Biochemist: The target is the protein component of ribonuclease P from Bacteroidia.

Its sequence is: MEKTLPTFDIQNRRFTLKKEERLRSKIIINKLFSEGESFLSYPLKIVYLNTKLPVKNKVQVGFSVSKKSFKNAVKRNLLKRRMKEAYRLNKHTLLETGADTQWAIFIIFIGKEILDYKSIEQSMKKALLRCTKITLTEK

The starting nanobody, numbered sequentially along its chain, is: EVQLVESGGGLVQPGGSLRLSCVGSGRFSSATSLGWYRQAPGQEPEFLARISSSGSIVYADSVKGRFTISRDLAKSTVYLQMDYLKPEDTAVYYCNAFWRDDFDDAWGQGTQVTVSS

This is the structural model for those sequences.
Amino acid sequence: MEKTLPTFDIQNRRFTLKKEERLRSKIIINKLFSEGESFLSYPLKIVYLNTKLPVKNKVQVGFSVSKKSFKNAVKRNLLKRRMKEAYRLNKHTLLETGADTQWAIFIIFIGKEILDYKSIEQSMKKALLRCTKITLTEK
Amino acid sequence: EVQLVESGGGLVQPGGSLRLSCVGSGRFSSATSLGWYRQAPGQEPEFLARISSSGSIVYADSVKGRFTISRDLAKSTVYLQMDYLKPEDTAVYYCNAFWRDDFDDAWGQGTQVTVSS
């Protein structure tokens, strides 16, 4: 979590996941799960809402793992770490749109087994592409 | 610990109506939200509608104005009234319950809706 980021970064954009990008407001999270729409990109469930954020960022994102499928916290943290890494490395197309709207997004792992990073990243890419399309149609 | 059973699917002509029902057991009454999804062959599941425990309702754009979600808590039942049905609405329809504290979903086995002349 508080680990040293890779230093060799030639043409890479910043791929950090800063604290202001994290969805932490209980008020906004409550609103998101009450009013938000959702879709599936198995093994991910995405809940999203166009709403003002307490920061200038276009998106704040939260991550969780279904406790029904993973009662062991160590396994849940492993999956969350993989989801965060996949998001961090692929968020640029979502964040670089011209839309002025702001979005609260919660990404939930609903798979029934531990999946490797490549599988999670593939589903994350599909989910983020769909989120990007959604943000463009809302303007 | 929870079972969801959908009913009310079937064959209907374009322009017709169907009312789907989903009866829940166990922890159904404590769900944060109740909703409906559908899946046509070869497609990803599509969100349709959701009603939260507070009564807030969300519809997907594709069904706004044609579909109505409602619930009867005394009967542990959630409903989907579907009007002005189109061939594109042909799918298996799934009831869903979600518990936010655990990030858990429960699904029924689905009910087939076929819109065809």

Structural biologist: All the structures and outcomes we discuss are computed predictions, plausible but unconfirmed by experiment.

Biochemist: What does D105S do in the binder's CDR3?

Structural biologist: D105 forms a salt bridge with target K45. The substitution is predicted to weaken binding greatly. No reliable bound arrangement emerges, probably because neutral serine cannot replace the charge pairing.

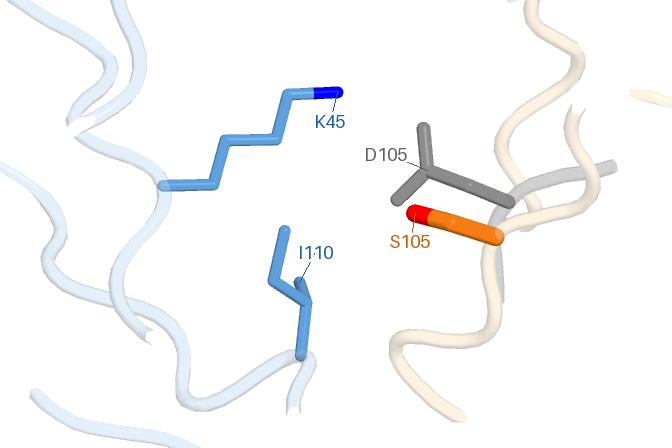
Binder substitution D105S, with the old side chain in gray, the new one in orange, and target K45 and I110 in blue. Dashes in these pictures mark polar contacts in a single prediction; the discussion ignores those that don't recur across predictions.

Biochemist: And S33E, in CDR1?

Structural biologist: Binder S33 has no consistent contact with the target. The variant scores far below the parent, still our starting design, and its placement is uncertain. Lost contacts cannot explain that; perhaps a larger, charged side chain is hard to accommodate here.

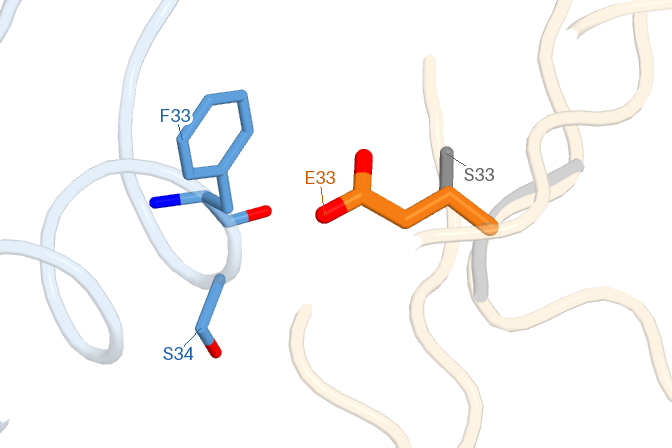
S33E overlaid on the parent's pose, with target F33 and S34.

Biochemist: What about F98I with F103Y, in CDR3?

Structural biologist: F98 rests against target F33 and I108. F103 contacts target S64, F106 and I108, and its backbone hydrogen-bonds to S66. The pair underperforms badly in silico, leaving no dependable complex. This largely hydrophobic patch may prefer plain phenyl rings, though either substitution could be responsible.

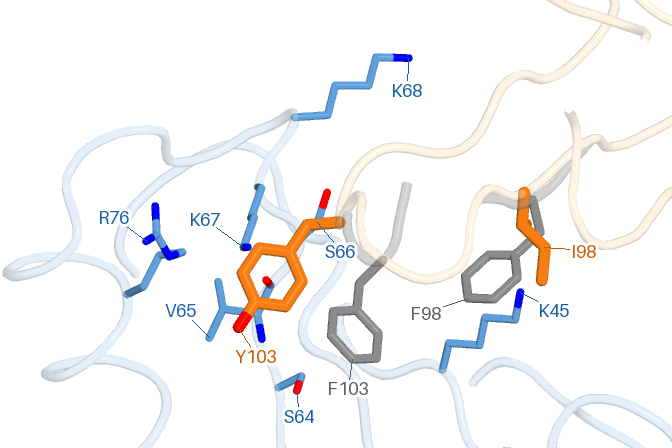
F98I and F103Y overlaid on the parent's pose, with target residues including K45, S64 and S66.

Biochemist: Suppose the substitutions there are F98L and F103N?

Structural biologist: Both rings on that patch are now replaced, and the variant is predicted to bind much more weakly. Its docking is unresolved. Leucine is smaller and asparagine polar, so together they probably cover the hydrophobic surface poorly.

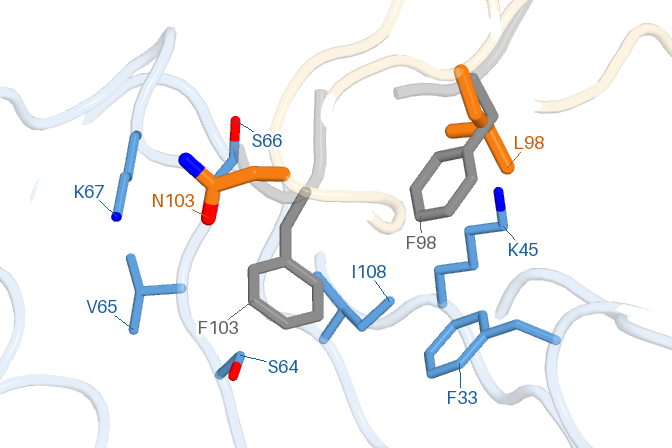
F98L and F103N overlaid on the parent's pose, with target residues including F33, S64 and I108.

Biochemist: How does V58E fare, in CDR2?

Structural biologist: V58 lies against target E35 and E37. Glutamate is expected to reduce affinity sharply. The binder finds no trustworthy position, and repulsion from those acidic neighbours is a likely cause.

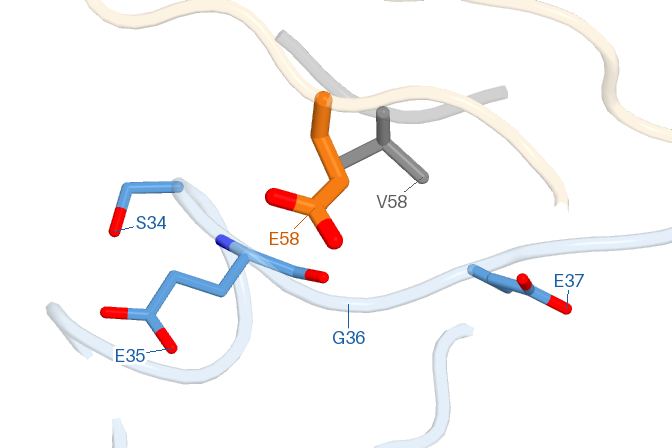
V58E beside target S34, E35, G36 and E37.

Biochemist: And V58H together with F103L?

Structural biologist: These replace the valine by the target's glutamates and the ring by its F106 and I108. The variant scores far below the parent, without a convincing bound structure. Histidine may fit poorly, leucine may leave a gap, or both.

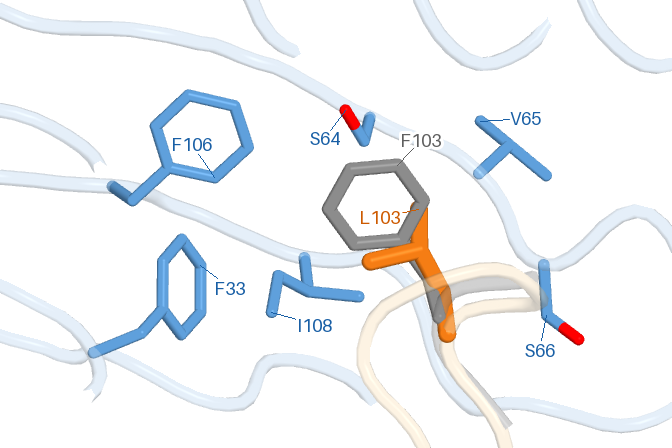
F103L with target residues including F33, F106 and I108.

Biochemist: What happens with D105F?

Structural biologist: The aspartate paired with target K45 gives way to an aromatic ring, which is predicted to weaken binding severely. The new contacts cannot be read reliably. Since small polar and large hydrophobic replacements both suffer, the negative charge probably matters.

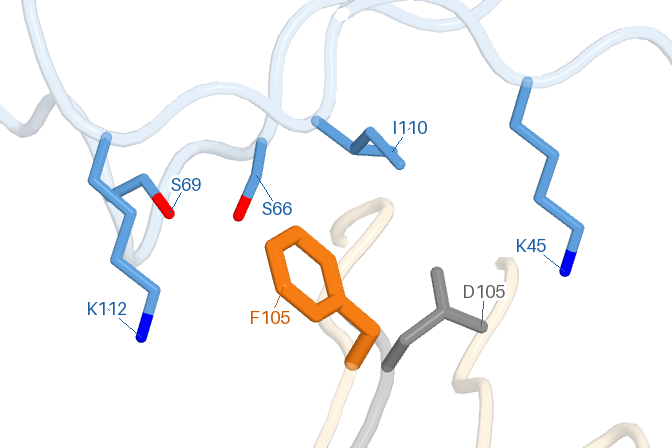
D105F with target residues including K45, I110 and K112.

Biochemist: What about S54T, in CDR2?

Structural biologist: S54 only grazes target S34. The variant scores about level with the parent and is not carried forward. Threonine makes the same marginal contact, suggesting that its extra methyl matters little. Binder F103 also gains contact with target F33, without evident benefit.

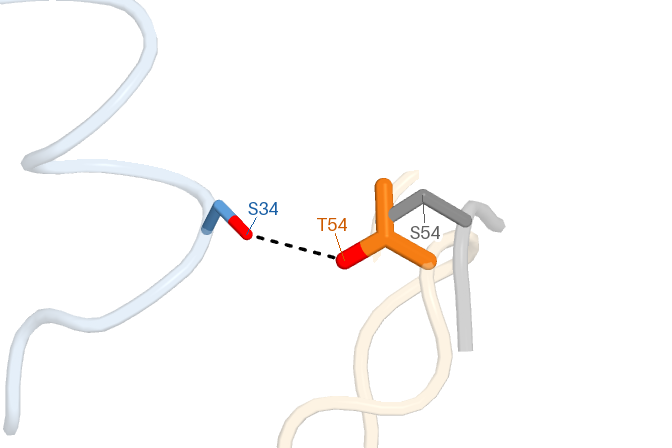
S54T near target S34.

Biochemist: And D102E, in CDR3?

Structural biologist: D102 leans on target K67, and their backbones share a hydrogen bond. This variant outperforms the parent in silico and takes its place. E102 keeps both interactions, while binder D104 gains a hydrogen bond to the K67 backbone. The longer side chain may let the loop settle more favorably.

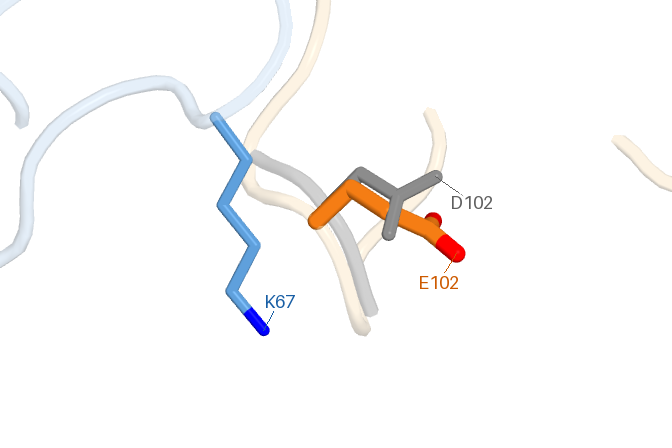
D102E beside target K67.

Biochemist: On that parent, what do V58G and F103Y do?

Structural biologist: V58 meets target E35 and E37, and F103 occupies the hydrophobic patch. Together the substitutions are expected to reduce affinity greatly, and no clear binding mode remains. Glycine removes side-chain packing, and tyrosine adds a hydroxyl that may be costly to bury, but their effects cannot be separated.

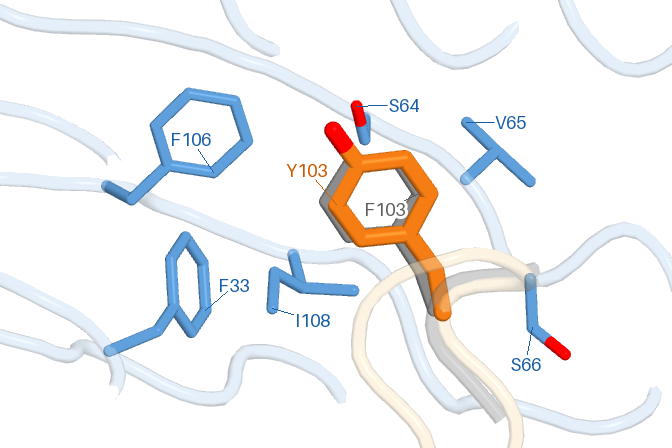
F103Y with target residues including S64, F106 and I108.

Biochemist: How about D101N with E102R?

Structural biologist: D101 just brushes target K67, while E102 has the packing and backbone bond there. The variant is predicted to bind more tightly and becomes the parent. Its contacts are essentially unchanged, so they do not explain the gain. Shedding negative charge beside a lysine-rich target loop is not an obvious advantage, and neither substitution can take sole credit.

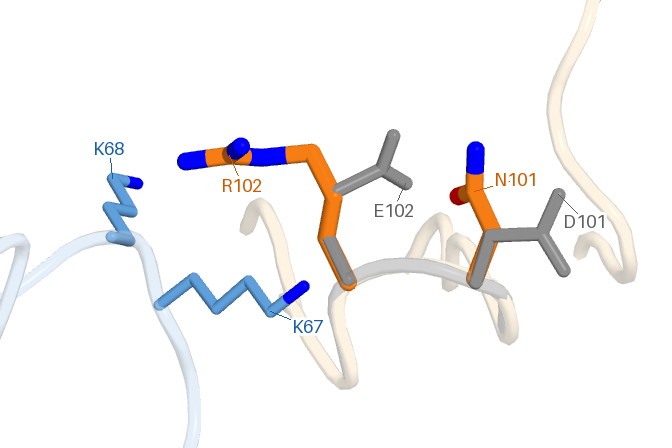
D101N and E102R with target K67 and K68.

Biochemist: What follows from R100Y and N101R?

Structural biologist: R100 stretches across I29, N30 and F33 on a target helix and hydrogen-bonds to N30; N101 scarcely reaches target K67. This pair underperforms heavily in silico, with no well-defined complex. Tyrosine may lack arginine's flexible reach and bonding geometry, although the new R101 could also contribute.

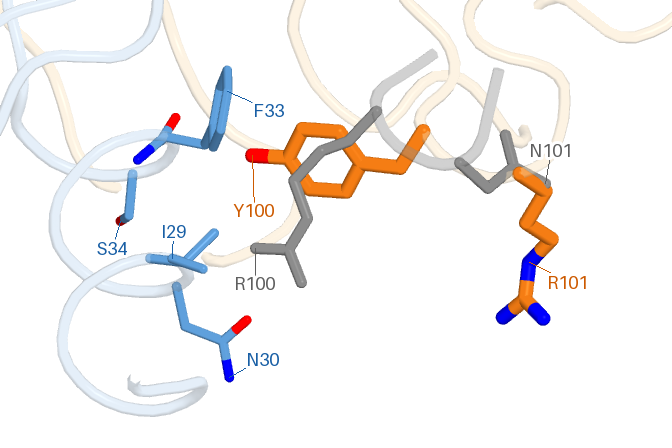
R100Y and N101R overlaid on the parent's pose, with target I29, N30, F33 and S34.

Biochemist: And S52A with V58L, in CDR2?

Structural biologist: S52 lightly touches target S34, and V58 contacts both E35 and E37. The variant scores far below the parent. A52 remains marginal, while L58 keeps only E37. Binder S56 loses its hydrogen bond to target S34.

Other shifts look helpful: binder R50 meets target E35, R102 adds a bond to the target's K67 backbone, and D61 is no longer near the like-charged target E37. Apparently they do not compensate. Bulkier leucine may displace CDR2, but the alanine could share the blame.

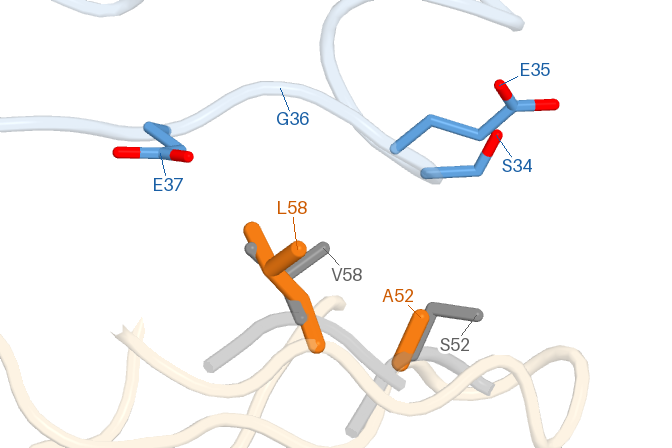
S52A and V58L with target S34, E35, G36 and E37.

Biochemist: What does R102D do?

Structural biologist: R102 lies along target K67, their backbones hydrogen-bonded. Restoring aspartate is predicted to weaken binding substantially. The backbone bond survives, but the packing goes, and binder D104 loses its hydrogen bonds to the backbone of target K67 and K68. Glutamate and arginine each score above aspartate despite their opposite charges, so length seems more important than charge here.

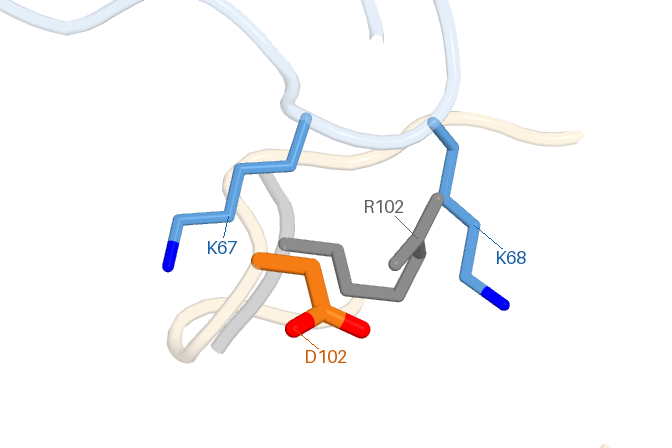
R102D beside target K67 and K68.

Biochemist: What about S56I with D104E?

Structural biologist: S56, in CDR2, hydrogen-bonds to target S34. D104, in CDR3, bonds to target S66 and the backbone of K67 and K68, and also rests on K68. The pair is expected to enhance affinity and is kept.

I56 now sits against target S34 and E35. E104 retains the K68 packing but none of those hydrogen bonds, while binder R102 gains one to the K67 backbone. Added packing from isoleucine may outweigh the lost bonds, though the individual contributions are unknown.

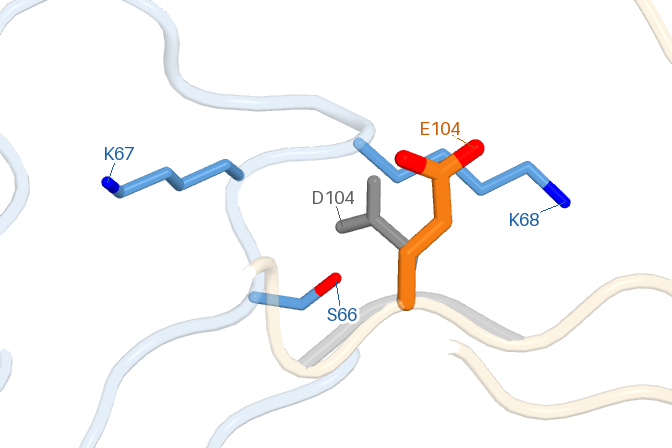
D104E with target S66, K67 and K68.

Biochemist: Which design comes out best overall?

Structural biologist: That one, carrying S56I, D101N, D102R and D104E relative to the start. It scores far above the starting design, and its interface is predicted with confidence.

Its sequence is: EVQLVESGGGLVQPGGSLRLSCVGSGRFSSATSLGWYRQAPGQEPEFLARISSSGIIVYADSVKGRFTISRDLAKSTVYLQMDYLKPEDTAVYYCNAFWRNRFEDAWGQGTQVTVSS

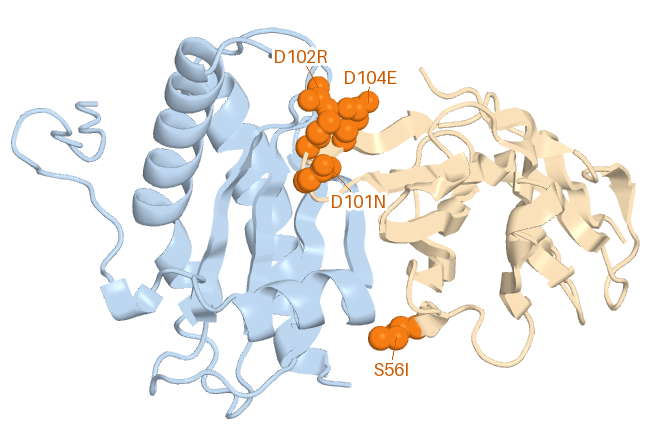
The whole final complex, with the target in pale blue, the binder in pale orange, and side chains that differ from the start as orange spheres.

Biochemist: So what does this target want from a binder?

Structural biologist: The predictions favor a CDR3 with acidic D105 opposite target K45, and a long side chain at 102 beside target K67. They also favor keeping F98 and F103 on the patch formed by target F33, F106 and I108, and R100 along the helix, although the evidence for those three comes only from paired substitutions.

In CDR2, they favor compact V58 against target E35 and E37, while R50 bonds to the nearby target backbone. I56 is favored in combination with E104 in CDR3, and position 54 accepts serine or threonine. Framework Y37, P45, F47 and W107 cover the target strand around E37, S38 and L40, but no variant tests them.

The changes to avoid are glutamate at binder positions 33 or 58, aspartate at 102, loss of the charge at 105 and, more tentatively, replacement of the phenylalanines or R100.